Scientist: The site on this bacterial ferredoxin is largely nonpolar, with acidic residues alongside. How does a nanobody cover such a patch while accommodating its charges?

The target is: MSHVITEKCLGEQYAACVDVCPVECIHPTPYQDQPFMIIDPDVCIDCGVCLPECPVGAIVGSVDEAADYAKINQELTEASKKWEEENGKITPRPPNDPPRRPGNVLVK

The starting binder is: EVKLVESGGGLVQPGGSLRLSCAASGRTSSIDVIGWYRQTPGKQRDLVAGILPGGRLVYGDSVKGRFTISRDNTKNTVYLQMNSLKPEDTAVYYCAAVAYSEVLRKHVFYWGQGTQVTVSS

A model of the two together, with the target as the first chain:
């Protein structure tokens, strides 16, 4: 099983999750022409430390909670690694930066 | 090879407190994350609290403000102070560590045996 980054991340890309992942399985990539993050389900060890770190609560602990985005995370994995090779590491947003996506609120 | 042994579980009334301990031994220098998970029957293990590289602390949303994780590196021991306990905190609590296994050439979990915490009047 894997943790999943959901649509709440779309257009946000806070990337607080990247620094806490012990296996470095979280990568940036565009999706729908917006900033996004994915969790590589083949590398994720399901430790859960990323979940409470997302300022907008974009990460869920099971595929069943977000089956559509679980598939998107898996499908974008290879493209995200290529994107990261070409563009380098992203700079995380400050965790108190206001959300950009309508409906998102800071949960910390 | 990391070995984890929990202690401190028990029965407590709502609003009460407990302190769990986890003694780590073996290749403890390989540990990247150490912390506590809990599990109720029929559900997945959930992160309760963890200590990350550099000493950064993380807490599950349902326990923030009520639980405190700490570590005594000289004793290789991790503690979970649980205050303001609620019936929904009832679970088996597991100490867990994420460490790199040279044999498997990947990060793996090591788990303790679990200690029962029951919050009931």
């Amino acid at each position: 099983m894997s943790h999943v980054i959901t649509e709440k991340c779309l257009g946000e890309q806070y990337a607080a999750c990247v620094d806490v992942c012990p296996v470095e399985c979280i990568h940036p990539t565009p999706y729908q022409d917006q900033p996004f993050m994915i969790i590589d389900p083949d590398v994720c060890i399901d430790c859960g430390v990323c979940l409470p770190e997302c300022p907008v609560g974009a990460i869920v602990g099971s595929v069943d909670e977000a089956a559509d985005y679980a598939k998107i995370n898996q499908e974008l994995t290879e493209a995200s690694k290529k994107w990261e090779e070409e563009n380098g590491k992203i700079t995380p947003r400050p965790p108190n930066d206001p959300p950009r996506r309508p409906g998102n609120v800071l949960v910390k | 090879e990391v070995k984890l042994v929990e202690s401190g579980g028990g029965l407590v009334q709502p609003g009460g407190s407990l302190r769990l301990s986890c003694a780590a031994s073996g290749r403890t220098s390989s540990i990247d994350v150490i912390g506590w998970y809990r599990q109720t029957p029929g559900k997945q293990r959930d992160l309760v609290a963890g200590i990350l590289p550099g000493g950064r602390l993380v807490y599950g949303d349902s326990v923030k403000g009520r639980f405190t994780i700490s570590r005594d590196n000289t004793k290789n021991t991790v503690y979970l102070q649980m205050n303001s306990l609620k019936p929904e905190d009832t679970a088996v609590y597991y100490c867990a560590a994420v460490a790199y296994s040279e044999v498997l050439r990947k990060h793996v979990f090591y788990w303790g045996q679990g200690t029962q915490v029951t919050v009931s009047s």

Colleague: Structures and outcomes here are computed rather than measured, with each effect resting on a prediction model's assessment of the interface. Numbering runs sequentially along each chain. The target presents Asp19, Val20, Pro52 and Glu53 on helices, and Pro22, Val23, Ile45, Cys47 and Val49 on loops. The binder meets the site with its framework and three binding loops, CDR1 to CDR3.

Scientist: How does His107 to Lys, in the binder's CDR3, affect the favourability of binding?

Colleague: It is predicted to be about unchanged. Lysine keeps histidine's contact with target Val23 and adds a hydrogen bond to the backbone of Pro22, without evident benefit. The starting design stays.

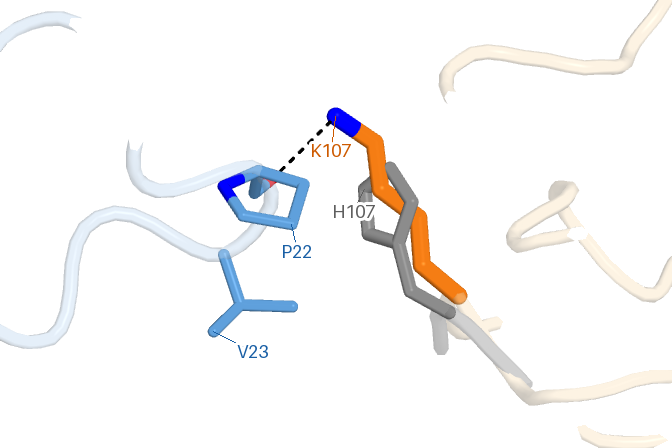
His107 to Lys beside target Pro22 and Val23, with the old side chain gray, the new one orange and target residues blue. Only one of the repeated predictions is pictured each time, with dashes for its possible hydrogen bonds; the description keeps to bonds found in a majority of the models.

Scientist: What is your verdict on Val33 to Ile, in CDR1, together with His107 to Lys?

Colleague: Favourable; predicted binding goes up. Ile33 keeps valine's contact with target Pro22 and also reaches Val49, while Lys107 bonds to the target's Pro22 backbone but leaves Val23. Since lysine alone changes little, the larger nonpolar residue at 33 probably makes the difference. Both substitutions carry forward.

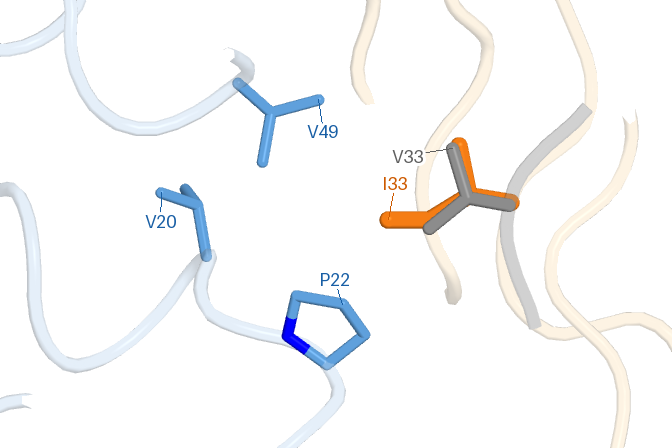
Val33 to Ile with target Val20, Pro22 and Val49.

Scientist: Does Asp32 to Trp in CDR1, with Leu52 to Val in CDR2, cost anything?

Colleague: No, modelled binding holds, though neither is kept. Tryptophan, like aspartate, only grazes target Pro22, and the smaller valine still reaches target Val20 and Val49.

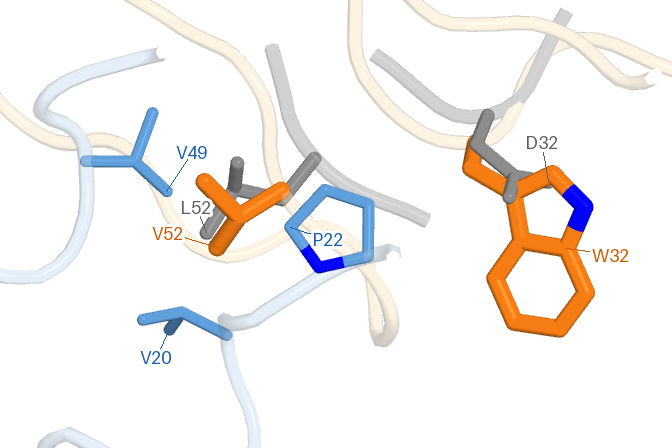
Leu52 to Val and Asp32 to Trp with target Val20, Pro22 and Val49.

Scientist: Categorise Val98 to Leu plus Lys107 to Glu, both in CDR3.

Colleague: Affinity-reducing, by prediction. Leu98 meets target Pro22 and Ile45 as valine does. Glu107 lacks lysine's hydrogen bond donor, loses the backbone bond and merely brushes target Val23. Binder Ile33 also loses target Val49. This step cannot apportion the blame.

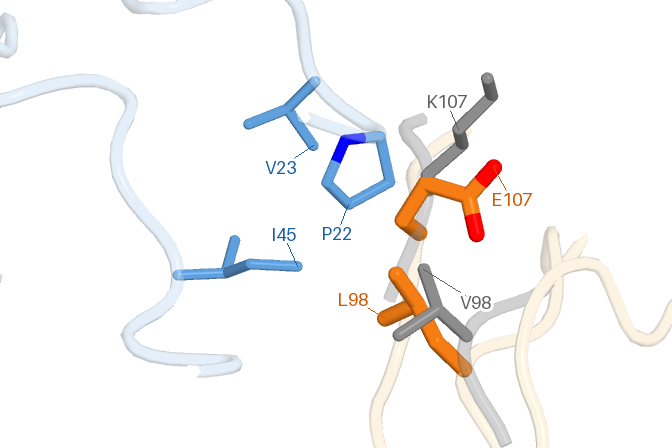
Val98 to Leu and Lys107 to Glu with target Pro22, Val23 and Ile45.

Scientist: Does Ile33 to Leu loosen the binder's hold?

Colleague: No, the predicted hold becomes firmer, making this the best design so far. Leu33 keeps target Val49 and gives up Pro22. Binder Arg56 gains target Val20 and binder Lys107 gains target Val23, while the binder's Leu52 and Val98 lose target Val49 and Pro22, respectively. Moving the side chain's branch outward may let the loops settle better, but these trades offer no clear explanation.

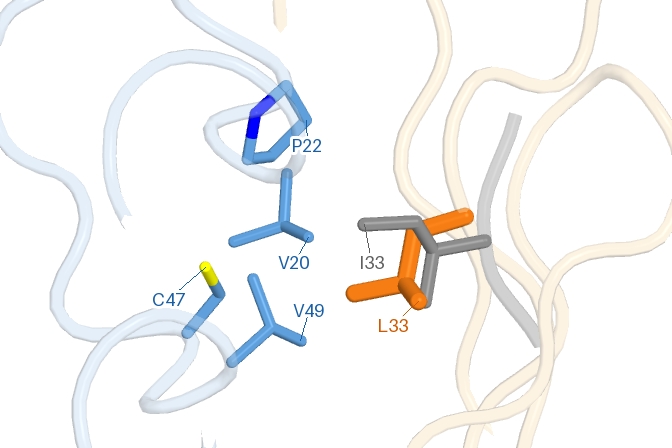
Ile33 to Leu with target Val20, Pro22, Cys47 and Val49.

Scientist: What happens to binding with Arg56 to Ala, in CDR2, and Lys107 to Ser?

Colleague: Its computed favourability falls sharply. Alanine loses arginine's salt bridge to target Glu53 and its contact with Val20. Serine loses the bond to target Pro22 and only skims Val23 and Ile45. Both seem too short, and a new contact between binder Leu33 and target Cys47 does not compensate.

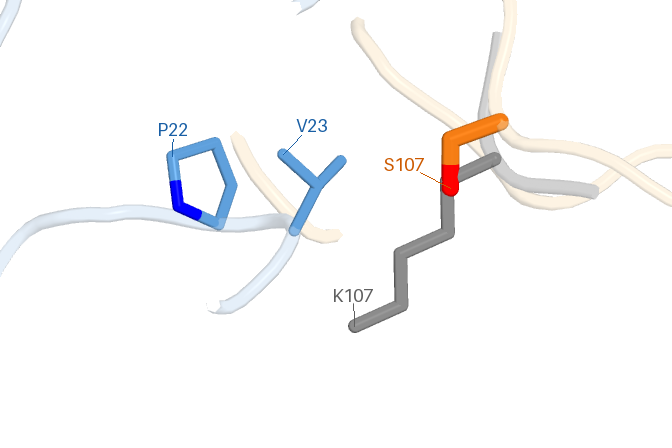
Lys107 to Ser with target Pro22 and Val23.

Scientist: And your verdict on Arg56 to Ile alone?

Colleague: Strongly unfavourable; predicted binding drops a long way. Isoleucine cannot form a salt bridge with target Glu53, which is a plausible cause. However, the binder cannot be placed reliably, so its new contacts are unknown.

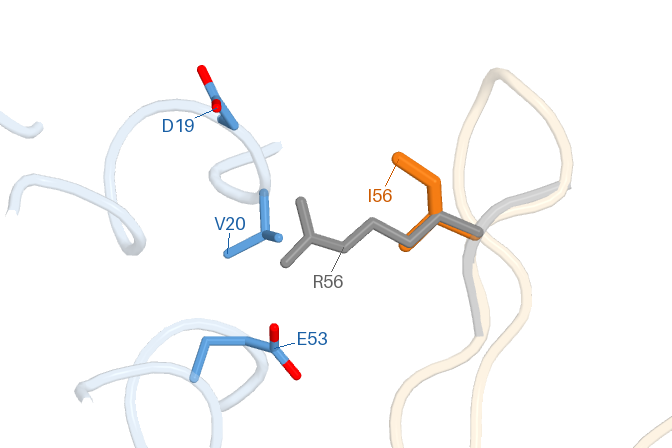
Arg56 to Ile, laid onto the earlier design's pose, with target Asp19, Val20 and Glu53.

Scientist: Is there a cost to Lys107 to Phe with Phe109 to Val, also in CDR3?

Colleague: Yes, a large predicted loss. Phe107 touches target Val23, but its ring cannot replace the hydrogen bond. Val109 keeps target Ile45 and loses Cys47. The binder's Arg56 and Val58 also lose target Val20 and Val49, respectively, suggesting that the disturbance spreads.

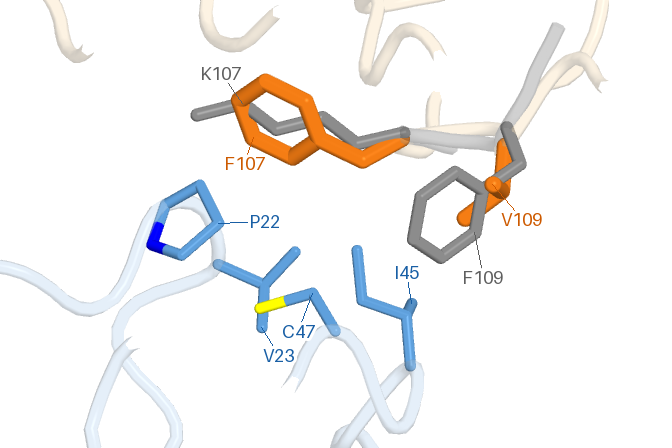
Lys107 to Phe and Phe109 to Val with target Pro22, Val23, Ile45 and Cys47.

Scientist: How would you class Asp32 to Met with Lys107 to Glu?

Colleague: As affinity-reducing in the model. Met32 makes fuller contact with target Pro22, while Glu107 keeps target Val23 but loses the backbone bond. Both glutamate variants fare worse, perhaps because this acidic target disfavours added negative charge, though neither isolates that substitution.

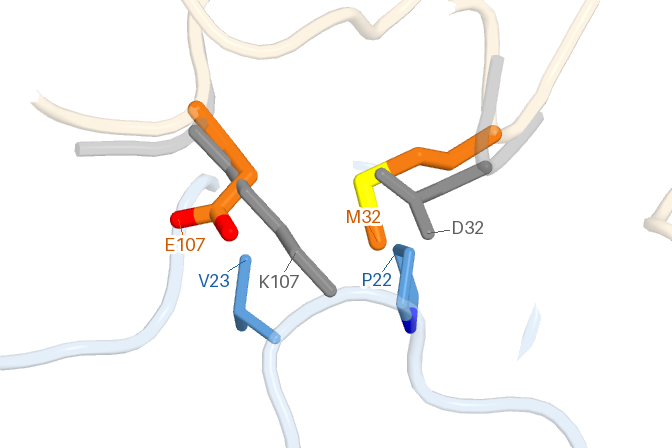
Lys107 to Glu and Asp32 to Met with target Pro22 and Val23.

Scientist: Does Phe109 to Met weaken the hold?

Colleague: No, the expected hold is about the same. Methionine covers target Ile45 and Cys47 as the ring does, suggesting that nonpolar reach matters more than aromaticity. Binder Leu33 gains target Cys47, binder Val98 regains target Pro22, and binder Arg56 loses target Val20. Phenylalanine stays.

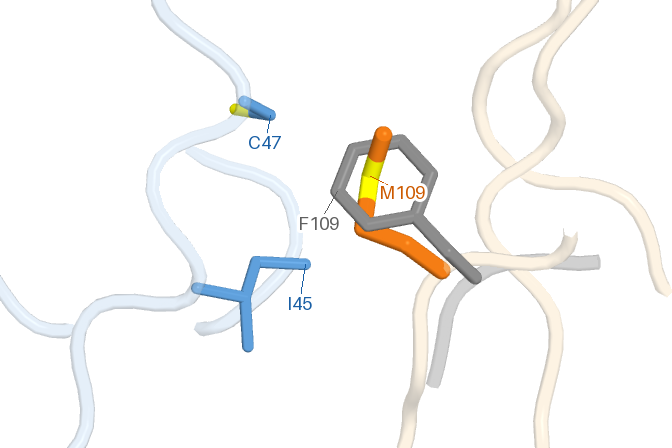
Phe109 to Met with target Ile45 and Cys47.

Scientist: How does binding respond to Asp32 to Leu with Arg56 to Ser?

Colleague: It is predicted to become far less favourable. Neither new residue keeps a consistent contact, so arginine's links to target Glu53 and Val20 disappear, as does aspartate's faint touch on target Pro22. The binder also shifts position.

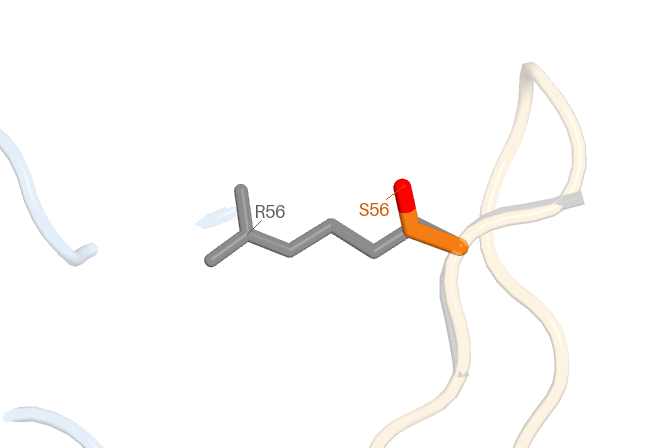
Arg56 to Ser, with the old binder laid onto the new pose.

Scientist: What verdict does Arg56 to Trp with Phe109 to Ala get?

Colleague: Unfavourable; modelled binding goes down. Tryptophan still lies against target Val20 but offers Glu53 no positive charge, and alanine falls short of target Ile45 and Cys47. The binder's Leu33 and framework Leu47 pick up target Cys47 and Pro52, respectively, which may soften the loss.

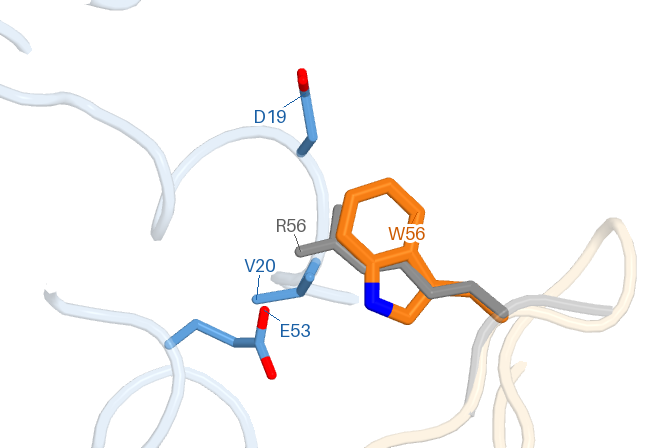
Arg56 to Trp with target Asp19, Val20 and Glu53.

Scientist: Does Gly54 to Tyr, in CDR2, cost any binding?

Colleague: No cost is predicted, and no gain. Neither residue engages the target steadily, so the added ring appears to have nothing to do. Glycine remains.

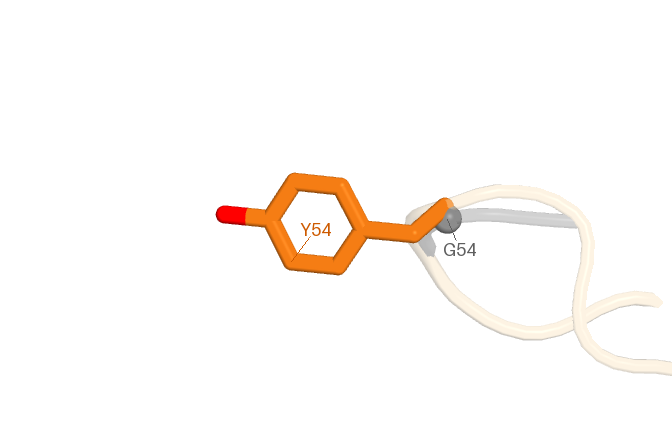
Gly54 to Tyr in the binder.

Scientist: Which category fits Lys107 to Val?

Colleague: Affinity-reducing, as computed. Valine preserves the contact with target Val23 but loses the bond to Pro22, although binder Val98 regains contact with that proline. Since histidine matches lysine in the starting design without that bond, polarity or reach may matter as well.

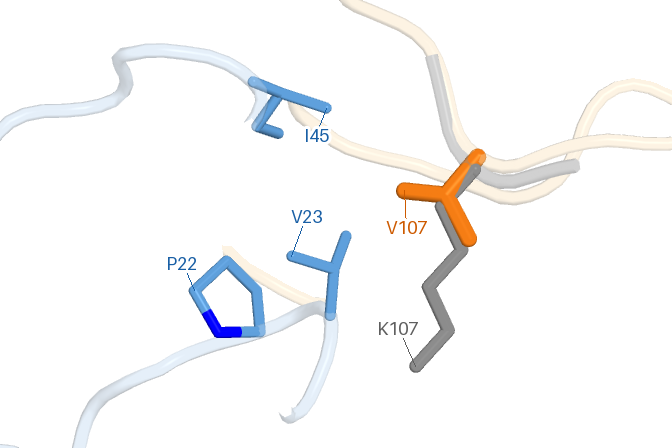
Lys107 to Val with target Pro22, Val23 and Ile45.

Scientist: Is the hold reduced by Leu52 to Tyr with Val98 to Phe?

Colleague: Yes, greatly, in the prediction. Tyr52 keeps target Val20 and adds a hydrogen bond to its backbone, and Phe98 extends from target Ile45 to Pro22 and Val23. Yet binder Arg56 loses target Val20, and binder Lys107 loses target Pro22 and Val23. The rings may be crowding out useful neighbours.

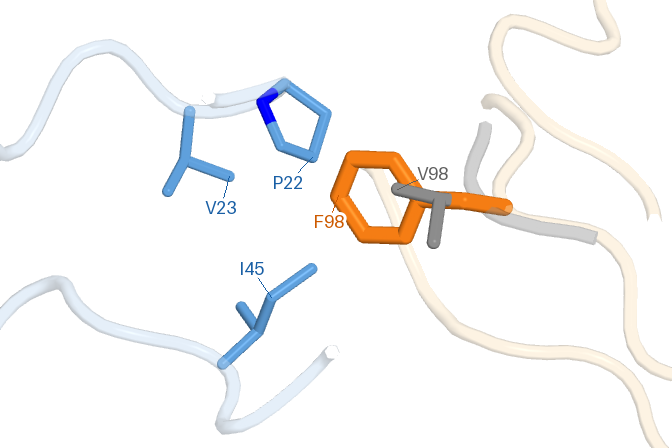
Val98 to Phe with target Pro22, Val23 and Ile45.

Scientist: How does Asp32 to Gly affect the favourability of binding?

Colleague: It is expected to go down. Only a glancing contact with target Pro22 disappears, which hardly explains the result. Glycine might make CDR1 too flexible.

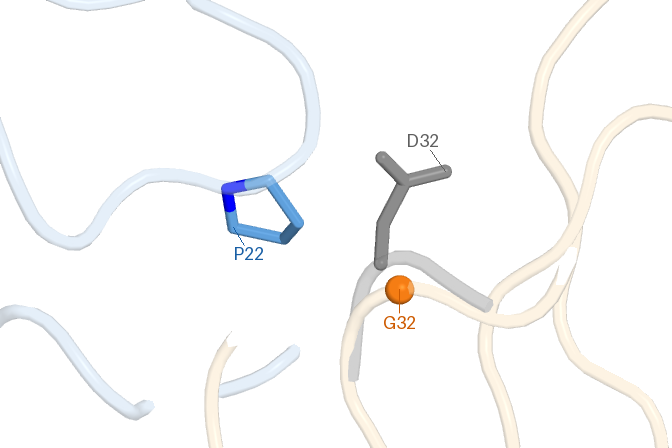
Asp32 to Gly with target Pro22.

Scientist: How do you judge Arg56 to Gly with Tyr59 to Leu, both in CDR2?

Colleague: Unfavourable; predicted binding declines. Glycine gives up target Glu53 and Val20, while Leu59, like tyrosine, only brushes target Pro52. Binder Leu33 gains target Pro22 and Cys47, and binder Leu52 regains target Val49, perhaps compensating in part. The best design so far stands.

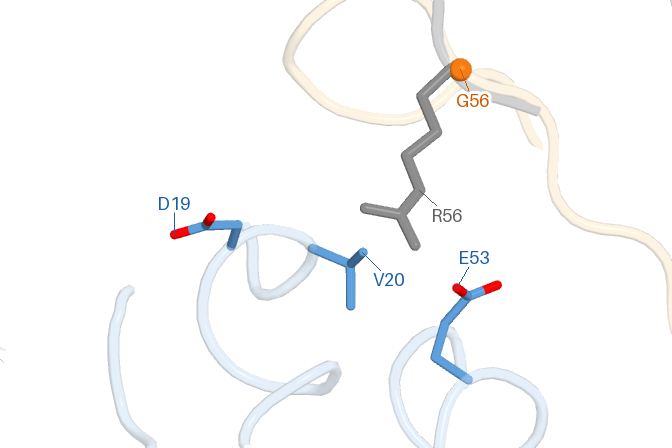
Arg56 to Gly with target Asp19, Val20 and Glu53.

Scientist: Which design ranks highest overall?

Colleague: The one carrying Val33 to Leu and His107 to Lys. Its predicted binding is far better than the start's, and its interface is confidently modelled.

Its sequence is: EVKLVESGGGLVQPGGSLRLSCAASGRTSSIDLIGWYRQTPGKQRDLVAGILPGGRLVYGDSVKGRFTISRDNTKNTVYLQMNSLKPEDTAVYYCAAVAYSEVLRKKVFYWGQGTQVTVSS

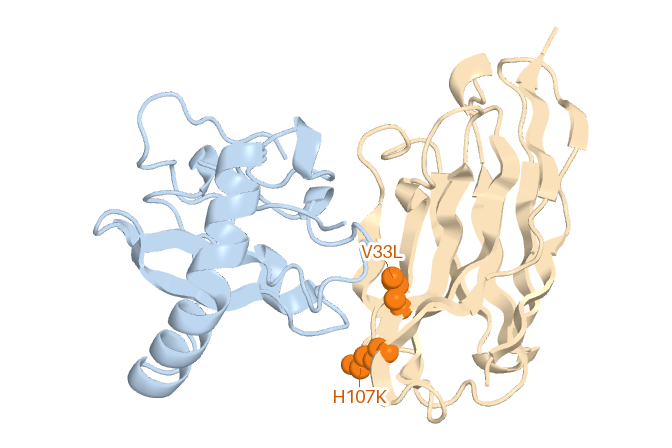
The final complex, with the target pale blue, the binder pale orange and side chains that differ from the start as orange spheres.

Scientist: So what does this target want from a binder?

Colleague: The predictions favour a fitted nonpolar surface joined by long, positively charged side chains. Binder Arg56 pairs with target Glu53 and lies against Val20, and every variant replacing it fares worse. Binder Lys107 bonds to the target's Pro22 backbone and touches Val23, though histidine does about as well in the starting design.

For nonpolar contact, they favour leucine at binder position 33, against target Val49, and phenylalanine or methionine at binder position 109, across target Ile45 and Cys47. Modest aliphatic residues at binder positions 52 and 98 cover target Val20 and Ile45. Binder Tyr37 bonds to the target's Cys47 backbone, and binder Leu47 and Val58 meet target Val49, but no step tests those three.

The predictions argue against glycine at binder position 32, valine and probably glutamate at 107, and aromatic rings at 52 and 98 together. Small residues at 109 are also suspect, though they appear only alongside other substitutions.